Designing a minibinder for a Nudix hydrolase domain

The surface this binder covers runs across several strands and neighboring helices, mixing charged side chains with hydrophobic patches. It belongs to a Nudix hydrolase domain-containing protein from the Microgenomates group.

Target sequence: MNMLFDKSTIIISGAVVVKEDKGKDQWLLVKQTEGAEWEFSKSVVRKGESSVRTAIRVMSEKGGMSTRVLEEVGRINGTVTNGGKTNSQKTIYYLMLLRSNPKEIIGFNDFYWGDYAQVLKKLSSKKEQGMLKDAKVVYKDWKKNKKAKFDEQEALLLEESLEQERLANLKAI

Starting binder, a helical protein of 77 residues: DDDDDEESVLGVLLDLIDVMVEDFLERMKGRGVSRRAKVRALADIMRALRRVLRRQGRETGAAVIELRAYAREKLFR

Computed backbone of the complex, before any changes:
């Protein structure tokens, strides 16, 4: 019976975590097991849990970190073999901002915070290097928009307020 | 590598909206949530979603309208 063993795609949730430390952006890499290579945190998505919630939960449980998801950065397709079984694999990566720096609870074998160049150099996967490049662009844009959006936000608020007043006046007539 | 999983893309973005709204509401816990704050949250959410859709070549008028309606409903209910 092939359906049980061949047709399911394993969904992996990956976390590209960034923090700002004294004006410098720092990115997180982990080693999942002894002897592993540096990579982003990843975990299998459980039934009944979304990939985005998996990323948040894993960072809380294994990293001791409270994080905010900013965006889905991208996806990497591949395969995974466990105990002689091979399945299609899709890893969905989320850009996440570290919200607080509590005392660490370390459920990874090892971890590393570094600037962009240091992390890029340590990543062994070309695909994850690409993911970091994309995440940096998204994060830079996010910071830029946060600073410059006040006037746009006020205009949007005003437009919606005026629209609701207009609808209310129309109904009263 | 052709992944025709259009439902998976939309489903992931709906789940992302849920998380972003929950995070916004959690950050505003214990204080009144102004209409301005909700409008700003909506704009931030939509910027992120449109960028994802654009990168995946799926930014259609229909997709943007549907996702915006979902996010607005979650924020302004």
């Amino acid at each position: 019976m092939n359906m049980l063993f061949d047709k399911s795609t394993i969904i992996i949730s990956g976390a590209v975590v960034v923090k700002e430390d004294k004006g410098k952006d720092q990115w997180l890499l982990v080693k999942q097991t002894e002897g592993a290579e540096w990579e982003f945190s990843k975990s299998v998505v459980r039934k009944g849990e979304s990939s985005v919630r998996t990323a948040i939960r894993v960072m809380s449980e294994k990293g001791g970190m409270s994080t905010r998801v900013l965006e889905e950065v991208g996806r990497i397709n591949g395969t995974v073999t466990n105990g002689g079984k091979t399945n299609s694999q899709k890893t969905i990566y989320y850009l996440m901002l570290l919200r607080s720096n509590p005392k660490e609870i370390i459920g990874f074998n090892d971890f590393y915070w570094g600037d962009y160049a240091q992390v890029l150099k340590k990543l062994s996967s070309k695909k994850e290097q690409g993911m970091l490049k994309d995440a940096k662009v998204v994060y830079k844009d996010w910071k830029k928009n946060k600073k410059a959006k006040f006037d746009e936000q006020e205009a949007l608020l005003l437009e919606e307020s005026l629209e609701q007043e207009r609808l209310a006046n129309l109904k009263a007539i | 590598d052709d992944d025709d999983d259009e439902e998976s893309v939309l489903g992931v973005l709906l789940d992302l909206i849920d998380v972003m709204v929950e995070d916004f509401l959690e950050r505003m816990k214990g204080r009144g949530v102004s209409r301005r704050a909700k409008v700003r949250a909506l704009a931030d959410i939509m910027r992120a979603l449109r960028r994802v859709l654009r990168r995946q070549g799926r930014e259609t008028g229909a997709a943007v309208i549907e996702l915006r309606a979902y996010a607005r409903e979650k924020l302004f209910r």

All structures and binding effects here are computed, and only experiments could confirm them. Each round edits the current lead, the best design so far, and is compared with it.

Round 1. What happens when the binder's first helix takes two edits, leucine 16 to phenylalanine and glutamate 22 to glutamine?

Result: Computed binding goes down sharply, and the starting design stays. Leu16 originally grazes target Val52, Val69, Glu71 and Glu72, while Glu22 forms a salt bridge with target Arg53. The variant cannot be placed reliably. Crowding by the ring or loss of the charge could be responsible.

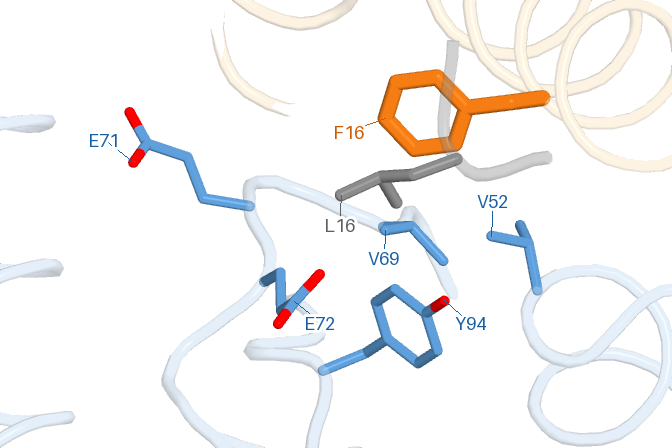
Leucine 16 to phenylalanine, with the old side chain gray, the new one orange, and target Val52, Val69, Glu71, Glu72 and Tyr94 blue. Each close-up shows one of several predicted models, with close polar atoms joined by dashes; the description keeps to bonds found in a majority of the models.

Round 2. How does the binder fare with glutamine 56 to asparagine in helix 2 and alanine 62 to glutamate in helix 3?

Result: It is predicted to bind better, and both edits are kept. The shorter Asn56 gives up a hydrogen bond to target Glu72, and position 62 has no lasting contact either way. Elsewhere, binder Ser8 gains a hydrogen bond to target Arg75, and binder Arg40 one to the backbone of target Ala148. The benefit may be indirect and cannot be assigned to either edit.

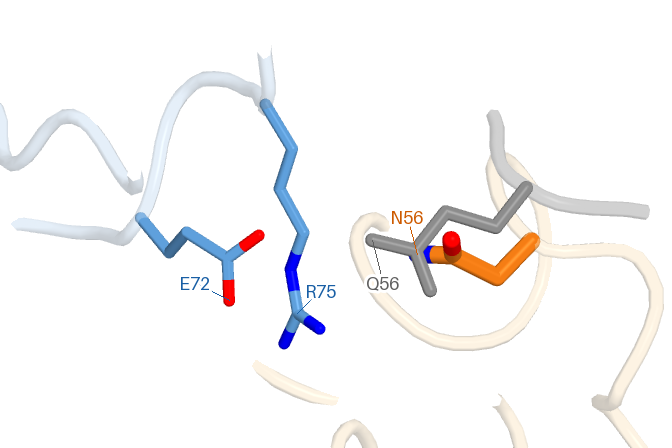
Glutamine 56 to asparagine, near target Glu72 and Arg75.

Round 3. What does valine 39 to leucine do in helix 2?

Result: Computed binding is essentially unchanged, so the current lead stands. Val39 rests against target Phe150 and Leu158, whereas Leu39 finds no consistent partner. The contacts do not explain why this costs so little.

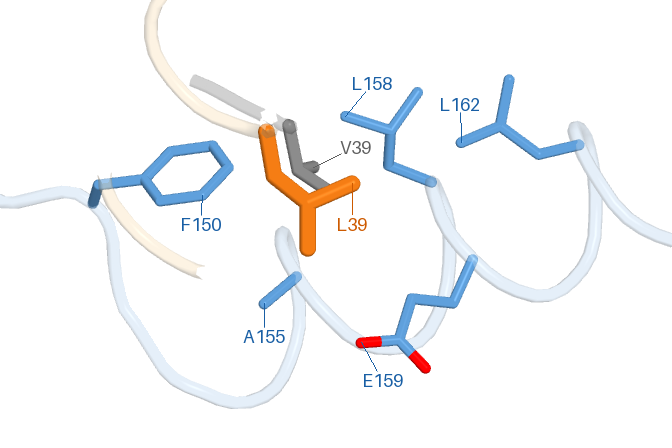
Valine 39 to leucine, with target Phe150, Ala155 and Leu158.

Round 4. What follows from serine 8 to tryptophan in helix 1, together with alanine 43 to tryptophan in helix 2?

Result: The pair scores below the current lead and is dropped. Trp8 trades serine's hydrogen bond to target Arg75 for packing against target Ile11, Arg75, Lys90 and Ile92. Trp43 touches target Phe150, as alanine does, and binder Arg55 loses its packing against target Val73. The added bulk apparently fails to repay what it disturbs.

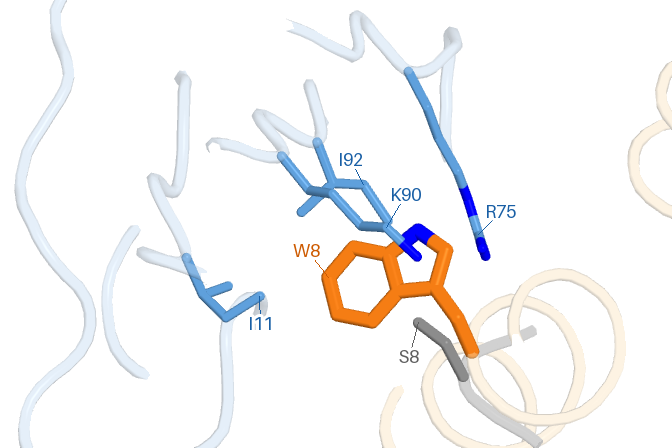
Serine 8 to tryptophan, among target Ile11, Arg75, Lys90 and Ile92.

Round 5. What is the effect of valine 19 to alanine in helix 1 with valine 39 to isoleucine?

Result: The calculation strongly disfavors this variant. Val19 sits against target Val52, Arg53, Ile56 and Val69, a largely hydrophobic patch that alanine hardly reaches. Ile39 retains valine's partners, but the binder shifts and loses hydrogen bonds elsewhere. Underfilling at position 19 is the likelier cause, though it is not tested alone.

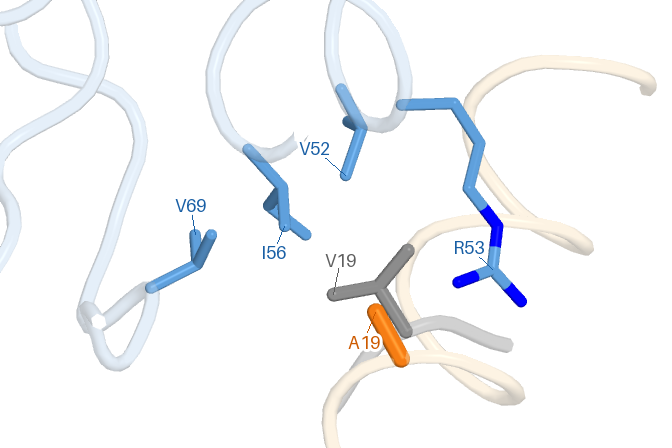
Valine 19 to alanine, facing target Val52, Arg53, Ile56 and Val69.

Round 6. How does arginine 72 to leucine, in helix 3, compare?

Result: Computed binding goes up, and Leu72 joins the current lead. Both side chains lie against target Leu162, but arginine also brings a positive charge close to target Arg166. Leucine plausibly keeps the packing while removing that repulsion. Binder Asp1 also gains a hydrogen bond to target Asn77, and binder Asp4 replaces Asp5 in pairing with target Lys90.

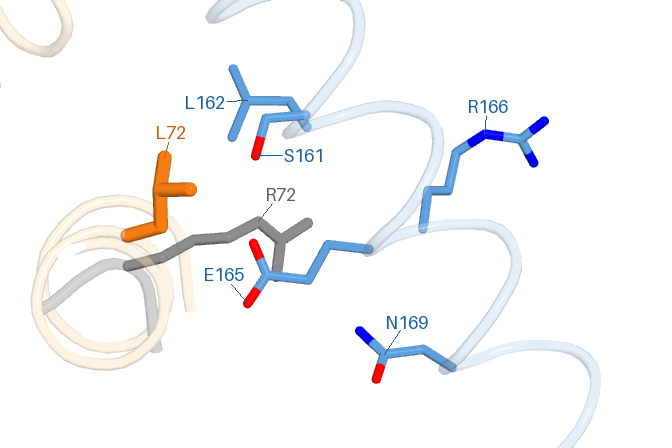
Arginine 72 to leucine, beside target Leu162, Glu165 and Arg166.

Round 7. What about aspartate 18 to leucine in helix 1 and alanine 69 to leucine in helix 3?

Result: The design is predicted to bind much worse. In the current lead, Asp18 only brushes target Arg53, and Ala69 has no stable target contact. The variant has no dependable bound arrangement, so the contacts leave the loss unexplained.

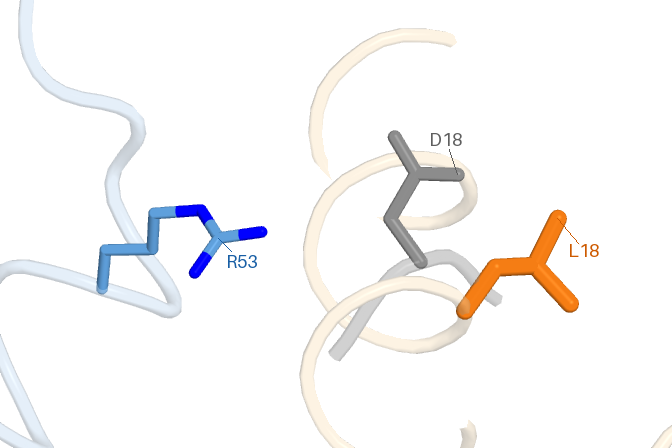
Aspartate 18 to leucine, overlaid on the earlier design's pose near target Arg53.

Round 8. Where do valine 52 to isoleucine in helix 2 and glutamate 73 to aspartate in helix 3 leave the binder?

Result: The predicted effect is negative, and neither edit is kept. Binder Val52 touches target Glu72, and the larger isoleucine reaches Glu71 too. Asp73 loses glutamate's faint contact with target Glu165. Extra hydrocarbon beside acidic groups may be unfavorable, but either edit could be responsible.

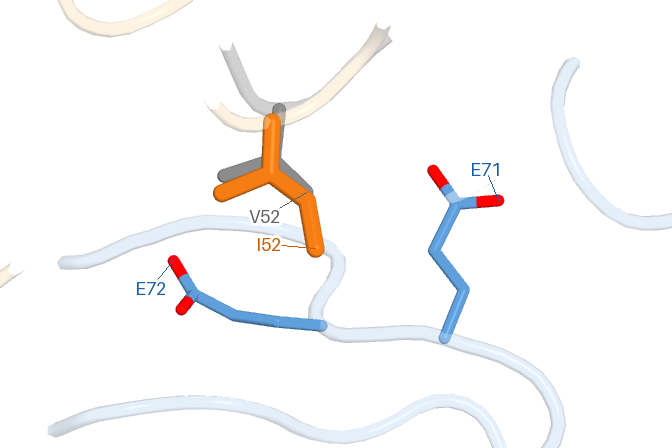
Binder valine 52 to isoleucine, next to target Glu71 and Glu72.

Round 9. What comes of glutamate 22 to asparagine, paired with arginine 35 to isoleucine in helix 2?

Result: The variant scores below the current lead. Neutral Asn22 loses the salt bridge to target Arg53, and Ile35 loses arginine's light contact with target Glu159 and Leu162. The binder moves, and its Asp15 pairs with Arg53 instead, seemingly without making up for the losses.

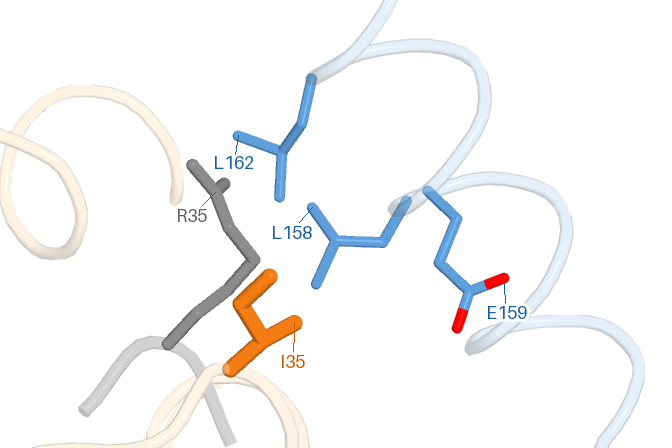
Arginine 35 to isoleucine, near target Leu158, Glu159 and Leu162.

Round 10. How does the design respond to alanine 48 to asparagine and valine 52 to tryptophan, both in helix 2?

Result: Computed binding falls steeply. Ala48 fits against target Glu71, while Asn48 only skims target Leu70, Glu71 and Trp142. Trp52 adds contact with target Glu71 and a hydrogen bond to the Glu72 backbone, yet the binder is displaced. Along with round 8, this suggests that the strand suits small side chains.

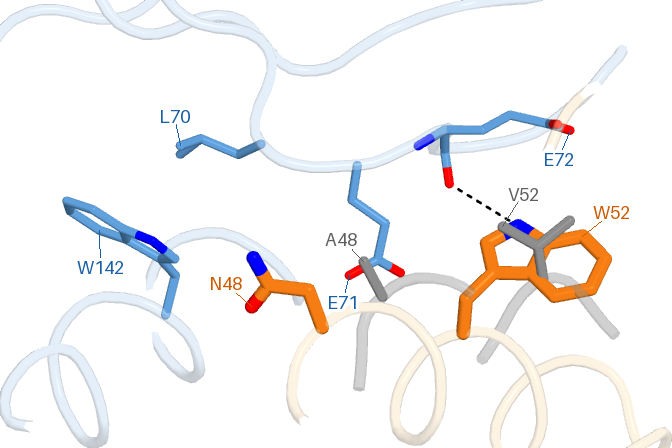
Valine 52 to tryptophan and alanine 48 to asparagine, with target Leu70, Glu71, Glu72 and Trp142.

Round 11. What do glutamate 62 to leucine and leucine 72 to arginine do in helix 3?

Result: They are heavily disfavored by the calculation. Arg72 exchanges leucine's packing against target Leu162 for a hydrogen bond to target Ser161 and a salt bridge with Glu165. Position 62 still has no regular partner. Undoing round 6 probably explains some of the loss, and Leu62 may add to it.

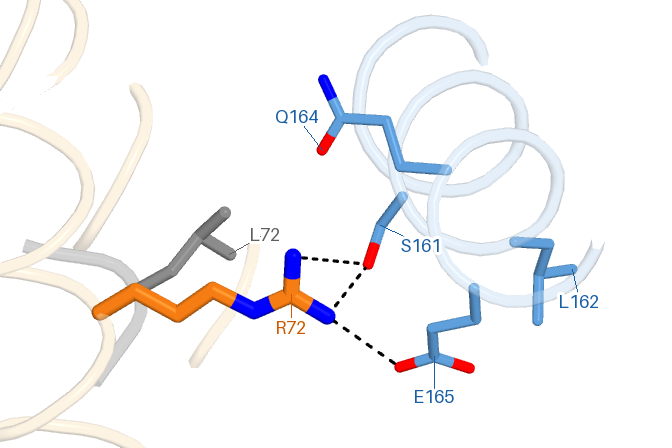
Leucine 72 to arginine, alongside target Ser161, Leu162 and Glu165.

Round 12. What does valine 39 to leucine do now that the current lead carries Leu72?

Result: This time it scores far below the current lead. Valine's packing against target Phe150 and Leu158 dwindles to a glancing touch on Phe150, and binder Asp1 and Asp4 lose their polar contacts. The contrast with round 3 suggests that an edit's effect depends on the rest of the binder.

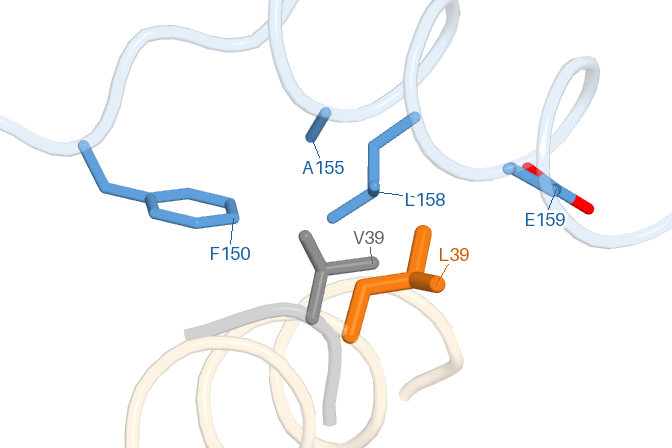
Valine 39 to leucine, near target Phe150, Ala155, Leu158 and Glu159.

Round 13. What happens with valine 12 to aspartate in helix 1 plus valine 39 to leucine?

Result: The calculation favors the pair, and both edits are carried forward. Val12 makes only marginal contacts, whereas Asp12 forms a salt bridge with target Arg75. The binder resettles with Leu39 against target Phe150 and Ala155, and its Asp5 again pairs with target Lys90. Only Asp12 distinguishes this variant from round 12, so it accounts for the turnaround, probably through the new charge pair.

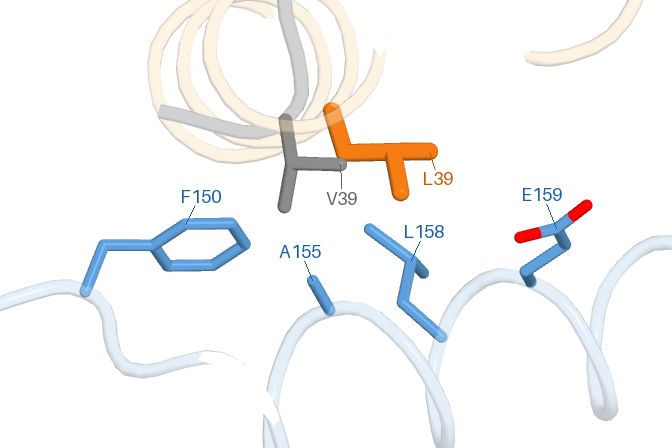
Valine 39 to leucine, shown with target Phe150, Ala155, Leu158 and Glu159.

Round 14. How do aspartate 23 to glutamate in helix 1 and arginine 47 to serine in helix 2 compare?

Result: The predicted effect is roughly neutral, and the current lead stays. Asp23 forms salt bridges with target Arg68 and Arg99, while Glu23 holds only Arg68. Ser47 loses arginine's contact with target Asn145. New packing between binder Leu42 and target Leu162 may offset these losses.

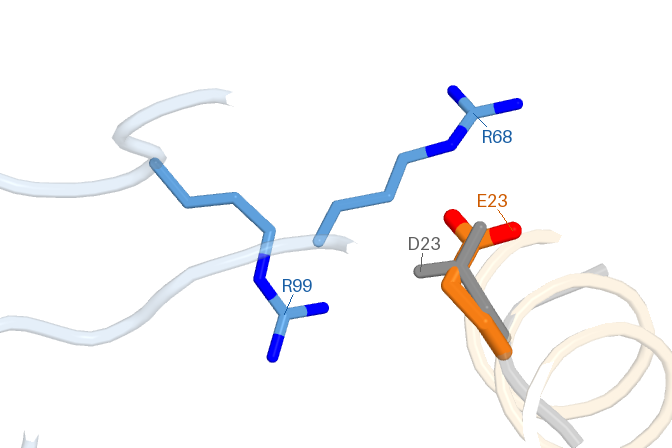
Aspartate 23 to glutamate, facing target Arg68 and Arg99.

Round 15. What is the effect of aspartate 23 to leucine?

Result: The variant is predicted to bind far worse and is set aside. Leucine still lies against target Arg68 but cannot form a salt bridge with it or with Arg99. Since glutamate is tolerated in round 14, negative charge appears to matter more here than exact length.

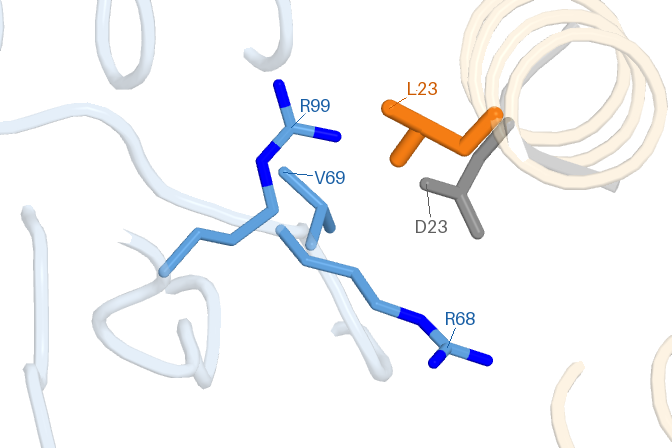
Aspartate 23 to leucine, beside target Arg68, Val69 and Arg99.

The best design comes from round 13 and is predicted to bind far better than the start, with a confidently modelled interface. It carries Asp12, Leu39, Asn56, Glu62 and Leu72.

Final sequence: DDDDDEESVLGDLLDLIDVMVEDFLERMKGRGVSRRAKLRALADIMRALRRVLRRNGRETGEAVIELRAYALEKLFR

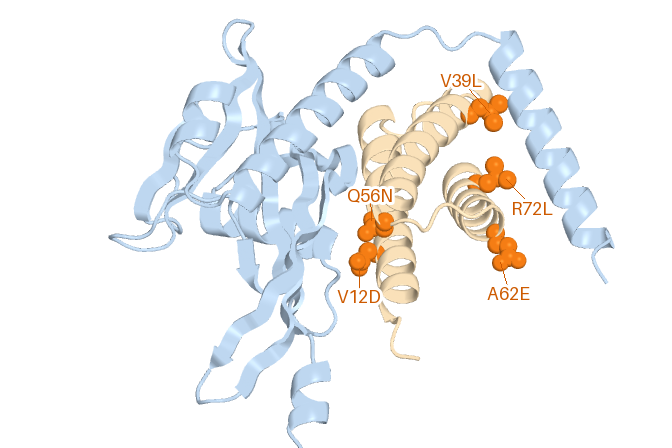
The final complex, with the target pale blue, the binder pale orange, and side chains that differ from the start as orange spheres.

For this target, the predictions favor an acidic first helix, with binder Asp5, Asp12 and Glu22 meeting target Lys90, Arg75 and Arg53 respectively, and Asp23 meeting Arg68 and Arg99. They also favor hydrophobic side chains at binder position 19, on the patch around target Ile56, and at position 39, against target Phe150, where leucine is part of a gain only alongside Asp12. At binder position 72, leucine is preferred to arginine. In the final model, helix 2 adds salt bridges through Arg35 and Arg51, and hydrogen bonds to the target backbone through Arg36, Arg40 and Arg55.

The calculations argue against removing the charge at binder position 23. With less certainty, because those edits come in pairs, they also disfavor neutralizing position 22, shrinking position 19, and enlarging positions 48 and 52.